# Fitting an antibody to the strands and helices of a BrnT toxin

A surface that mixes hydrocarbon with charge poses a double problem: a binder must cover the nonpolar side chains without depriving their charged neighbours of water or a partner. The site examined here, on a BrnT family toxin from an unclassified Sphingobium, was such a surface. The binder was an antibody Fv, and both its modelled complexes and the effects of its mutations were computed rather than measured.

Target sequence: MRIEYDPSKRQKTLDARGLDFESIVMMFDRFHLIRTDERKDYGEVRYIMLGLLDERPVICVWTPRGDAIRVISMRIADDDEREIYWRELDRSR

Starting antibody: VH: EVQLVESGGGLVQPGGSLRLSCAASEFPISLYAMSWVRQAPGKGLEWVSVILVSGKTYYADSVKGRFTISRDSSKNTLYLQMNSLRAEDTAVYYCARQEFLPFLDYWGQGTLVTVSS VL: DIQMTQPPSPLFASVGDRVTITCRASQSIKRDLAWYQQKPGKAPKLLIYKANKLDSGVPSRFSGSGSETEFTLTISSLQPDDFATYYCQQDLDYPYTFGQGTKVEIK

Here is the predicted structure of the unmutated complex.
Amino acid sequence: MRIEYDPSKRQKTLDARGLDFESIVMMFDRFHLIRTDERKDYGEVRYIMLGLLDERPVICVWTPRGDAIRVISMRIADDDEREIYWRELDRSR
Amino acid sequence: EVQLVESGGGLVQPGGSLRLSCAASEFPISLYAMSWVRQAPGKGLEWVSVILVSGKTYYADSVKGRFTISRDSSKNTLYLQMNSLRAEDTAVYYCARQEFLPFLDYWGQGTLVTVSS
Amino acid sequence: DIQMTQPPSPLFASVGDRVTITCRASQSIKRDLAWYQQKPGKAPKLLIYKANKLDSGVPSRFSGSGSETEFTLTISSLQPDDFATYYCQQDLDYPYTFGQGTKVEIK
């Protein structure tokens, strides 16, 4: 899977949050939830993923680009999102 | 815009069967937990069933064993198979979409099921 | 099952009134509570989730509070558009039970 992103945004996110956009591939290998990002009309389909990195729930926004995906943003899940991640994982078993 | 459109309601005799459909637009139903909620005439809302993203299902005790929730991702459609129908199953049936948090953010307009002799 | 109890309907109010609707859970549901508005002939509409967070586009006169077993929906100044039935729903555990509804009527 090819990963695209804005290189300066990737570096800023890595420096500020310790989250690497390239790590999105590992999120797809673990339990994850995906939603369409409907917060506004972006002129493209965007997805919000709640997944797991380094045993911590993470929110990632991404969009398809042909055979690749473009990572838009990545952040640690808040308390409510974290609770949902573990609860939905337990329910999916 | 997100839309959910239910169909398949109608008049049926006790012991009969119906299959409800809910066609979704503007989002893939495979990415969301999807629920059925019903409302008997003049009564409150009653949660009926959910299918999770994983495919796991849950049912209210009042319908367990008689109703089956399913989906067809290729048709972007949610289903409710209702068997062994009873008078107390008479209601407007809504399909609804669940967010990451388990509240129901979009609802269809409902389809009426009447179970009567 | 977690039972949700709302006060008897109807609740009579006038435009401009502060309206408070309560919802009580039979056991702790933490903050896992949503509020819905339903007008006659229409599907329910989400107002509030996680006890106190407004859904997008919901007027700021609506607010929610509470935790554990006792929850409140408040309309700070009732508008003509707010005459409707309001349902609470716990979303901690299946089955996600609703309260019986509180109808706000003009008086």
């Amino acid at each position: 899977m090819r990963i695209e992103y804005d290189p300066s945004k990737r570096q800023k996110t890595l420096d500020a949050r310790g989250l690497d956009f390239e790590s999105i591939v590992m999120m797809f290998d673990r339990f994850h939830l995906i939603r369409t990002d409907e917060r506004k009309d972006y002129g493209e389909v965007r997805y919000i993923m709640l997944g797991l990195l380094d045993e911590r729930p993470v929110i990632c926004v991404w969009t398809p680009r042909g055979d690749a995906i473009r990572v838009i943003s990545m952040r640690i899940a808040d308390d409510d999102e974290r609770e949902i991640y573990w609860r939905e994982l337990d329910r999916s078993r | 815009e997100v839309q959910l459109v239910e169909s398949g309601g109608g008049l049926v005799q006790p012991g009969g069967s119906l299959r409800l459909s809910c066609a979704a637009s503007e989002f893939p139903i495979s990415l969301y937990a999807m629920s059925w909620v019903r409302q008997a005439p003049g009564k409150g809302l009653e949660w009926v069933s959910v299918i999770l993203v994983s495919g796991k299902t849950y049912y209210a005790d009042s319908v367990k064993g008689r109703f089956t929730i399913s989906r067809d991702s290729s048709k972007n459609t949610l289903y409710l198979q209702m068997n062994s129908l009873r008078a107390e199953d008479t209601a407007v049936y809504y399909c609804a979409r669940q967010e990451f948090l388990p509240f129901l953010d979009y609802w269809g307009q409902g389809t009426l099921v009447t179970v009567s002799s | 099952d977690i039972q949700m109890t709302q006060p008897p309907s109807p609740l009579f109010a006038s435009v401009g009134d502060r309206v408070t609707i309560t919802c009580r859970a039979s056991q702790s549901i933490k903050r896992d509570l949503a509020w819905y508005q339903q007008k006659p002939g229409k599907a329910p509409k989400l107002l509030i989730y996680k006890a106190n967070k407004l859904d997008s586009g919901v007027p700021s006169r609506f607010s929610g509070s509470g935790s554990e077993t006792e929850f409140t929906l408040t309309i700070s100044s009732l508008q003509p558009d707010d005459f409707a039935t309001y349902y609470c729903q716990q979303d901690l555990d299946y089955p996600y039970t609703f309260g019986q509804g509180t109808k706000v009527e003009i008086k």

Heavy- and light-chain residues carry the prefixes H: and L:, and unprefixed residues belong to the target. Numbering is sequential along each chain. Every step mutated, and was compared with, the parent, meaning the best design up to that point.

## 1. H:Leu31Tyr and H:Glu99Asp

H:Leu31, in CDR-H1, lay against Ile34 and Tyr47, while H:Glu99, in CDR-H3, rested on Arg35. Predicted affinity was much higher with the two mutations, and the variant became the parent. The tyrosine kept both contacts and also reached Trp62, and the aspartate formed a salt bridge with Arg35. Wider coverage of the strands and a better-placed carboxylate may both have contributed.

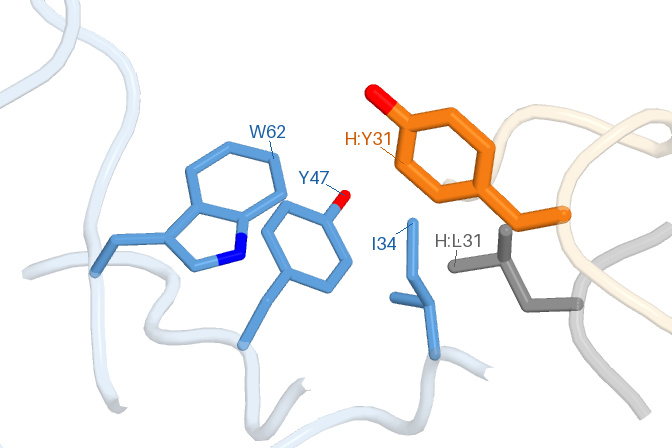
H:Leu31Tyr beside Ile34, Tyr47 and Trp62, with the old side chain in gray, the new in orange and target residues in blue. In every panel, a dashed line is a polar contact in that particular model; the text goes by what most predictions agree on, which may be fewer bonds.

## 2. H:Phe100Tyr, L:Lys53Arg and L:Asp91Thr

H:Phe100 sat against Leu33, Ile34, Arg35 and Leu50. L:Lys53 had no stable contact, and L:Asp91 only grazed Arg91. The combination was predicted to be beneficial and was carried forward. H:Tyr100 added the helical Ile84 to its partners, whereas L:Arg53 merely brushed Asp80 and L:Thr91 made no lasting contact. A ring spanning strands and helix was a plausible explanation, although the mutations were not separated.

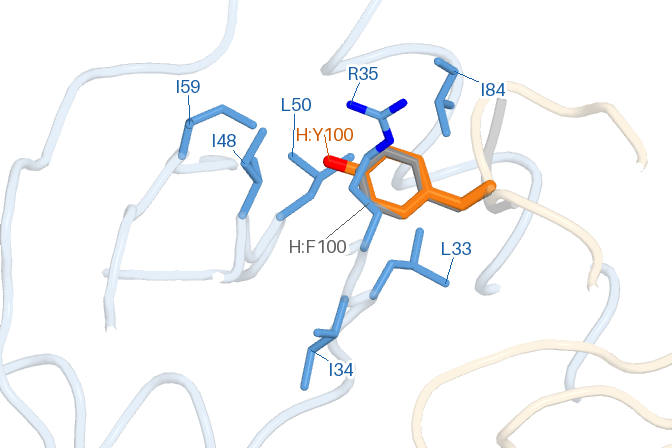
H:Phe100Tyr among Leu33, Ile34, Arg35, Leu50 and Ile84.

## 3. H:Tyr32Phe and H:Ser54Thr

H:Tyr32 leaned on Arg35 and hydrogen-bonded to Thr36. H:Ser54, in CDR-H2, touched Ser92 and bonded to its backbone. The variant was expected to be a stronger binder and replaced the parent. H:Phe32 gave up the hydrogen bonds but gained Tyr47, and H:Arg97 now bonded to Thr36. Threonine preserved the serine's interactions and added Phe31. Both positions thus seemed to gain nonpolar contact while Thr36 kept a polar partner.

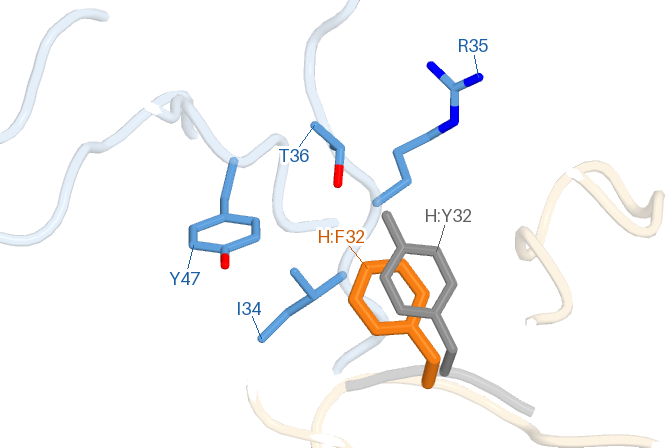
H:Tyr32Phe near Arg35, Thr36 and Tyr47.

## 4. H:Leu101Gly and L:Leu92Pro

H:Leu101 lay along Arg35, and the backbone of L:Leu92, in CDR-L3, hydrogen-bonded to Arg91. These mutations were expected to reduce affinity sharply and were discarded. Proline retained the backbone bond, but glycine left Arg35, H:Tyr100 lost Ile84, and the salt bridge from L:Asp93 to Arg91 disappeared. Removing a side chain and altering the flexibility of two loops may have disturbed neighbouring contacts.

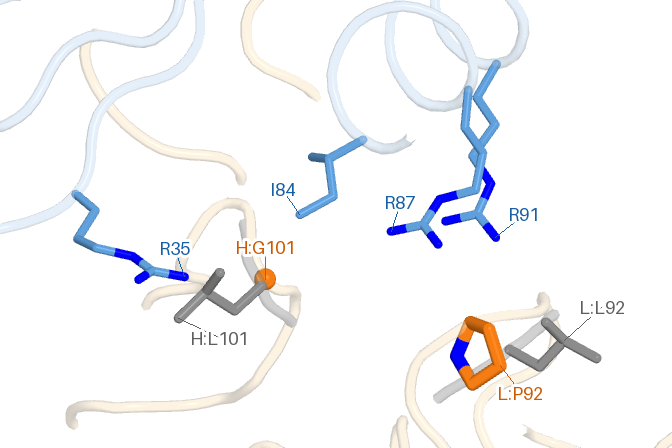
H:Leu101Gly and L:Leu92Pro with Arg35, Ile84, Arg87 and Arg91.

## 5. H:Val53His and H:Arg97Tyr

H:Val53 skimmed Phe31, His32 and Leu33, while H:Arg97 supplied the hydrogen bond to Thr36. Predicted affinity was lower, so the parent stood. Histidine met Phe31 and bonded to the His32 backbone, but H:Tyr97 found no stable partner and H:Thr54 lost its bond to Ser92. The new contacts, including several from H:Phe27, apparently did not repay these losses.

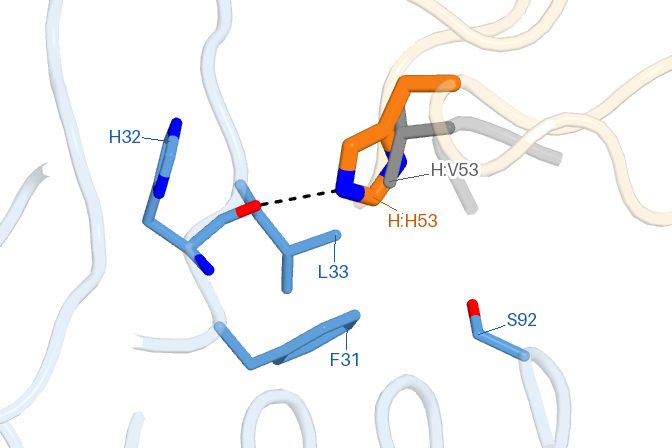
H:Val53His beside Phe31, His32 and Leu33.

## 6. H:Thr54Ile and H:Tyr100Leu

H:Thr54 engaged Phe31 and Ser92, and H:Tyr100 spanned the strands and Ile84. The variant was expected to be a far weaker binder and was dropped. It could not be placed reliably on the target, so the loss of a hydroxyl at one position and a ring at the other remained only possible causes.

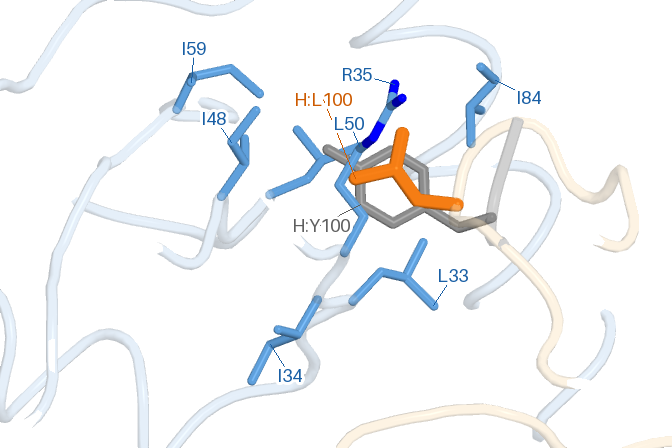
H:Tyr100Leu with Leu33, Ile34, Arg35, Leu50 and Ile84.

## 7. H:Tyr100Arg and L:Lys30Trp

H:Tyr100 occupied its largely nonpolar patch, while L:Lys30, in CDR-L1, scarcely reached Glu83. The pair was predicted to be strongly deleterious and was not kept. No dependable binding geometry emerged, though a positive charge among aliphatic side chains and beside Arg35 would probably be costly.

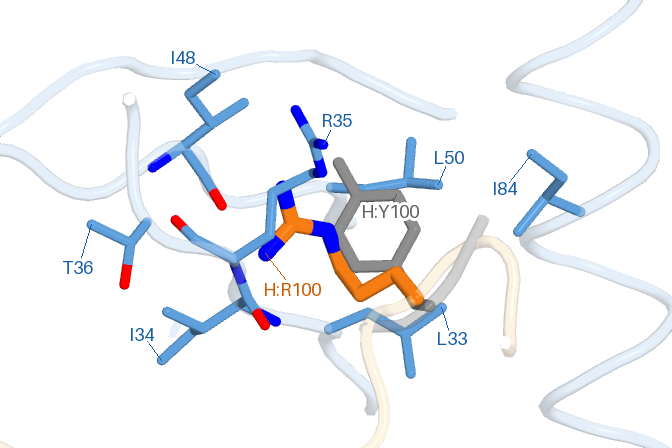
H:Tyr100Arg, overlaid on the parent's pose, near Leu33, Arg35, Leu50 and Ile84.

## 8. L:Asp93Gly and L:Tyr96Arg

Both original residues held Arg91, the aspartate by a salt bridge and the tyrosine by a hydrogen bond. Replacing them was expected to reduce affinity, and the parent was retained. Glycine hardly contacted Arg91, while the new arginine brought a positive charge close to it. Two attractions had probably been exchanged for a repulsion.

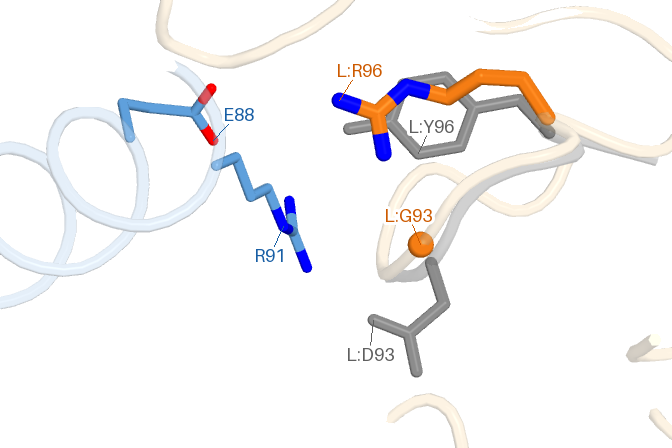
L:Asp93Gly and L:Tyr96Arg near Glu88 and Arg91.

## 9. H:Tyr100Asp and L:Ser56His

H:Tyr100 covered the patch around Arg35, and L:Ser56, in CDR-L2, lay just within reach of Glu38. Predicted affinity was much lower, and neither mutation was adopted. Histidine bonded to the Glu38 backbone. H:Asp100 formed a salt bridge with Arg35, but H:Asp99 lost its own, and position 100 no longer met Ile34, Leu50 or Ile84. The variant seemed to have sacrificed nonpolar contact merely to move an ion pair.

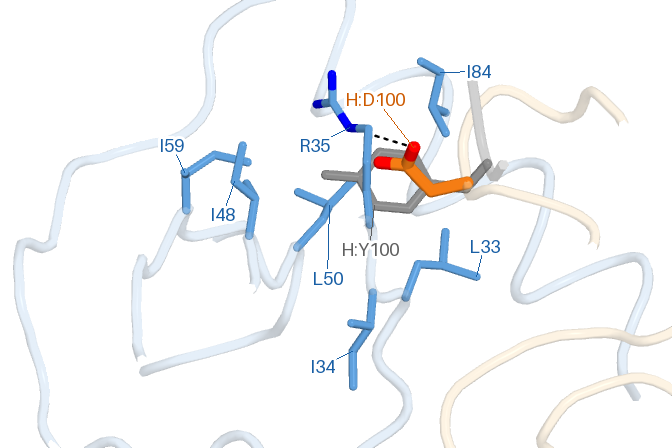
H:Tyr100Asp among Leu33, Ile34, Arg35, Leu50 and Ile84.

## 10. H:Tyr100Leu and L:Arg31Asn

H:Tyr100 bridged strands and helix, whereas L:Arg31 had no persistent partner. The variant was expected to be a weaker binder and was set aside. Leucine kept Leu33, Arg35 and Ile84 but missed Ile34 and Leu50. Since the asparagine also lacked contacts, the likelier cause lay at position 100, where hydrophobicity seemed insufficient without the reach of a ring.

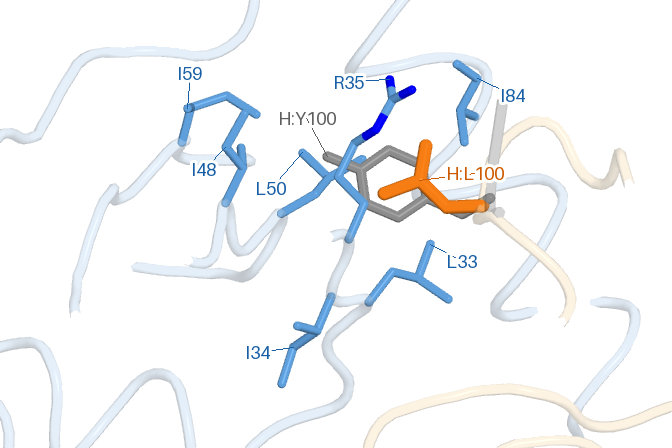
H:Tyr100Leu beside Leu33, Ile34, Arg35, Leu50 and Ile84.

## 11. H:Arg97Gln and L:Tyr94Trp

H:Arg97 bonded to Thr36, and L:Tyr94 lightly touched Arg91. Together the mutations were predicted to be strongly deleterious, leaving the parent unchanged. Neither new residue engaged the target consistently, and H:Leu101 shifted from Arg35 to Ile84. Glutamine may have been too short for Thr36, although the contacts did not fully explain so large an effect.

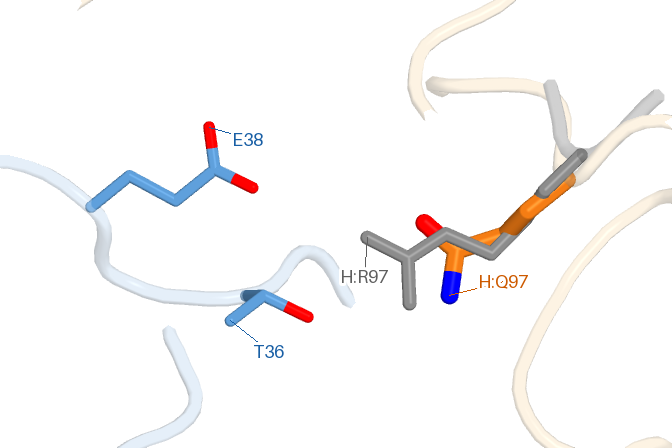
H:Arg97Gln near Thr36 and Glu38.

## 12. H:Tyr31Asn, H:Tyr100Ala and L:Leu92Asp

The two tyrosines covered much of the strand surface, and L:Leu92 bonded to Arg91 through its backbone. This set was expected to reduce affinity greatly and was rejected. H:Asn31 retained only Ile34, while H:Ala100 touched Leu33 and made a backbone hydrogen bond with Ile34. L:Asp92 added a salt bridge to Arg87, which apparently could not offset the removal of two rings.

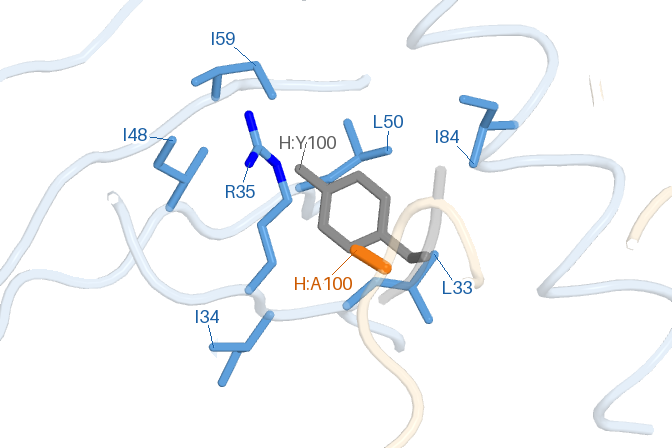
H:Tyr100Ala with Leu33, Ile34, Arg35, Leu50 and Ile84.

## 13. H:Pro28Leu, H:Leu52Ile and H:Thr54Tyr

H:Pro28 grazed Tyr47, H:Leu52 rested on Arg91, and H:Thr54 linked Phe31 with Ser92. The triple mutant had lower predicted affinity and went no further. H:Leu28 had no stable contact, H:Ile52 added Ser92, and H:Tyr54 traded Ser92 for hydrogen bonds to His32. H:Phe32 also lost Tyr47, so the cost could have arisen in either CDR-H1 or CDR-H2.

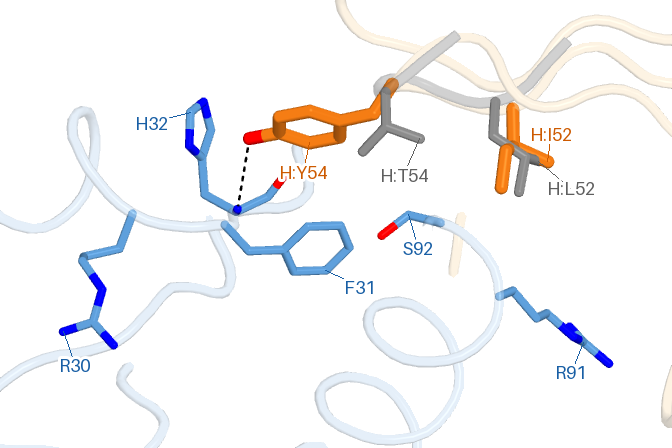
H:Thr54Tyr and H:Leu52Ile near Phe31, His32, Arg91 and Ser92.

## 14. H:Tyr31Asp, H:Tyr100Gln and L:Leu92Ala

H:Tyr31 lay across Ile34, Tyr47 and Trp62, H:Tyr100 covered the adjoining patch, and the L:Leu92 backbone held Arg91. A far weaker binder was expected, and the parent remained. The modelled complex was too uncertain to interpret, but polar side chains would presumably suit both nonpolar patches poorly.

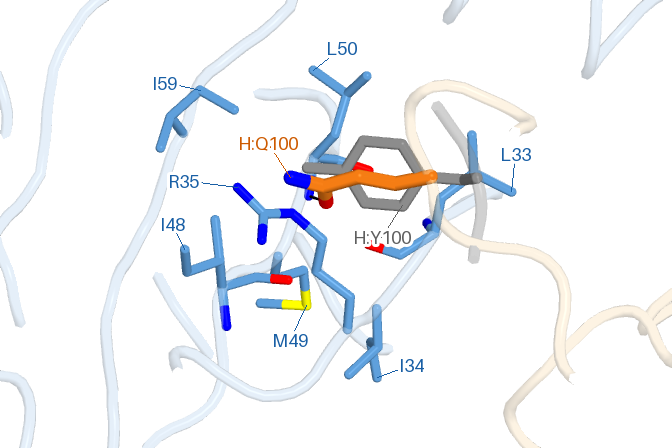
H:Tyr100Gln near Leu33, Ile34, Arg35 and Leu50.

## 15. H:Tyr31His and H:Leu101Ile

H:Tyr31 contacted Ile34, Tyr47 and Trp62, while H:Leu101 flanked Arg35. Predicted affinity was much lower, and the variant was discarded. Isoleucine kept Arg35 and added a hydrogen bond from its backbone to Arg87, but histidine reached only Ile34. The smaller, more polar ring was the more evident weakness, although branching at position 101 may also have mattered.

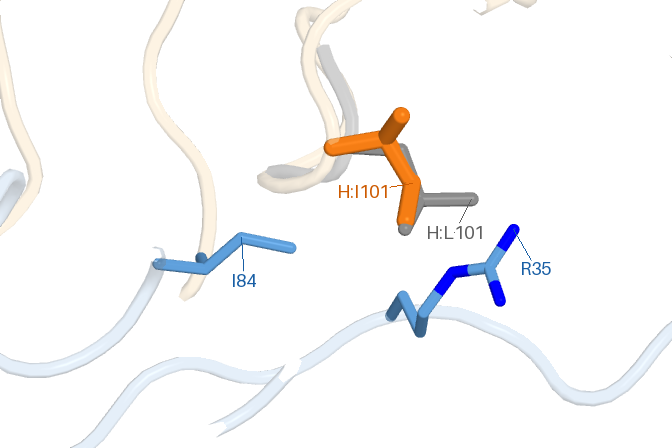
H:Leu101Ile with Arg35 and Ile84.

## 16. H:Arg97Pro and H:Leu101Val

Within CDR-H3, H:Arg97 held Thr36 and H:Leu101 adjoined Arg35. The substitutions were predicted to be strongly deleterious and were not retained. Proline made no lasting contact, valine only brushed Ile84, and H:Tyr100 lost Ile34. Proline may have distorted the loop as well as removing a hydrogen-bond donor.

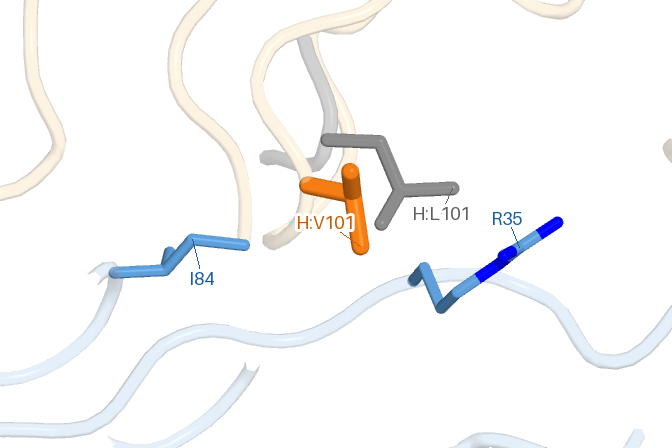
H:Leu101Val near Arg35 and Ile84.

## 17. H:Thr54Met and H:Tyr100Leu

H:Thr54 bonded to the Ser92 backbone, and H:Tyr100 reached from Ile34 and Leu50 to Ile84. The pair was expected to reduce affinity markedly, so the parent was kept. Methionine still touched Phe31 and Ser92 but lacked the hydrogen bond, and leucine again missed Ile34 and Leu50. The larger penalty than in step 10 suggested that the threonine contributed in its own right.

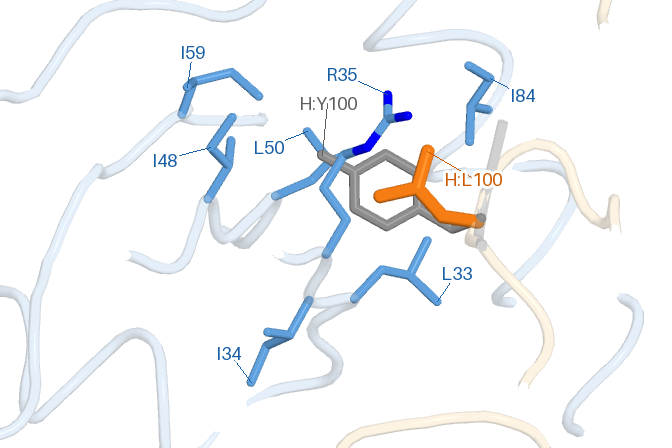
H:Tyr100Leu among Leu33, Ile34, Arg35, Leu50 and Ile84.

## 18. H:Tyr31Ala and H:Phe103Trp

H:Tyr31 covered Ile34, Tyr47 and Trp62, whereas H:Phe103 only skirted Arg35. The variant was expected to be a much weaker binder and was dropped. Alanine made just marginal contact with Ile34, tryptophan had no stable partner, and H:Tyr100 lost Ile84. Uncovering the two aromatic target residues probably mattered, and the bulkier tryptophan may have displaced CDR-H3.

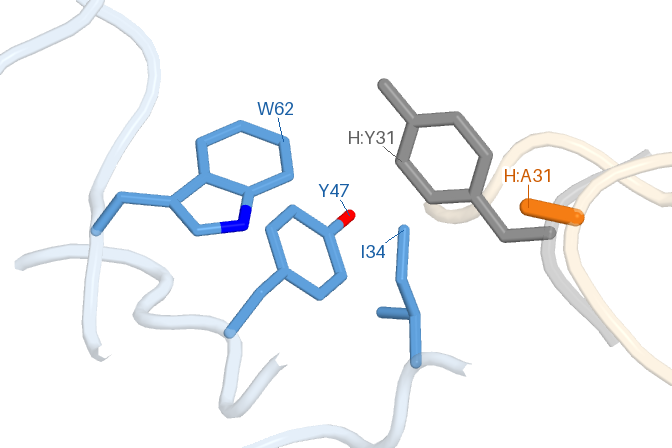
H:Tyr31Ala beside Ile34, Tyr47 and Trp62.

## What the target asks of a binder

The best design was that of step 3, which carried all seven mutations from steps 1 to 3. Its interface was modelled with confidence, and its predicted affinity was much higher than that of the starting antibody.

Final antibody: VH: EVQLVESGGGLVQPGGSLRLSCAASEFPISYFAMSWVRQAPGKGLEWVSVILVTGKTYYADSVKGRFTISRDSSKNTLYLQMNSLRAEDTAVYYCARQDYLPFLDYWGQGTLVTVSS VL: DIQMTQPPSPLFASVGDRVTITCRASQSIKRDLAWYQQKPGKAPKLLIYKANRLDSGVPSRFSGSGSETEFTLTISSLQPDDFATYYCQQTLDYPYTFGQGTKVEIK

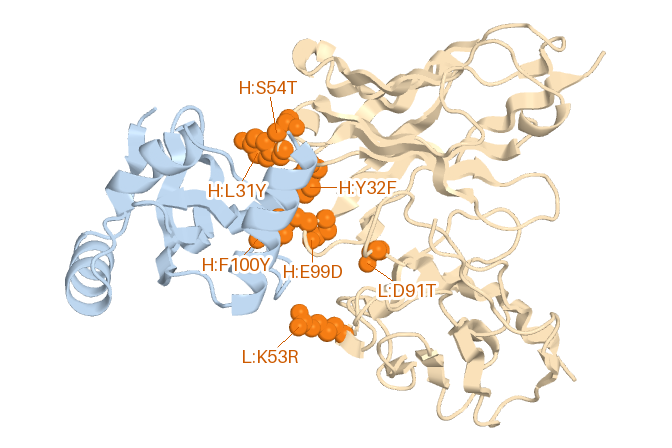
The final complex, with the target in pale blue, the binder in pale orange and the side chains that differ from the start as orange spheres.

Because mutations always came in groups, preferences at single positions remained inferences. The predictions favored large aromatic side chains on the strands: H:Tyr31 over Ile34, Tyr47 and Trp62, H:Phe32 against Arg35 and Tyr47, and H:Tyr100 reaching from Leu33, Ile34 and Leu50 to Ile84. Around these rings they favored a short acid at H:99 and leucine at H:101 for Arg35, arginine at H:97 for Thr36, and a small hydroxyl-bearing residue at H:54 for Ser92. Arg91 was best served by keeping L:Asp93 and L:Tyr96, alongside H:Leu52, H:Tyr58 and the L:Leu92 backbone.

The predictions disfavored smaller or charged replacements for the two heavy-chain tyrosines at 31 and 100, bulky residues at H:54, glycine or proline in place of CDR-H3 contact residues, and positive charge beside Arg91. New hydrogen bonds or salt bridges did not restore predicted affinity in any variant that gave up either of those rings.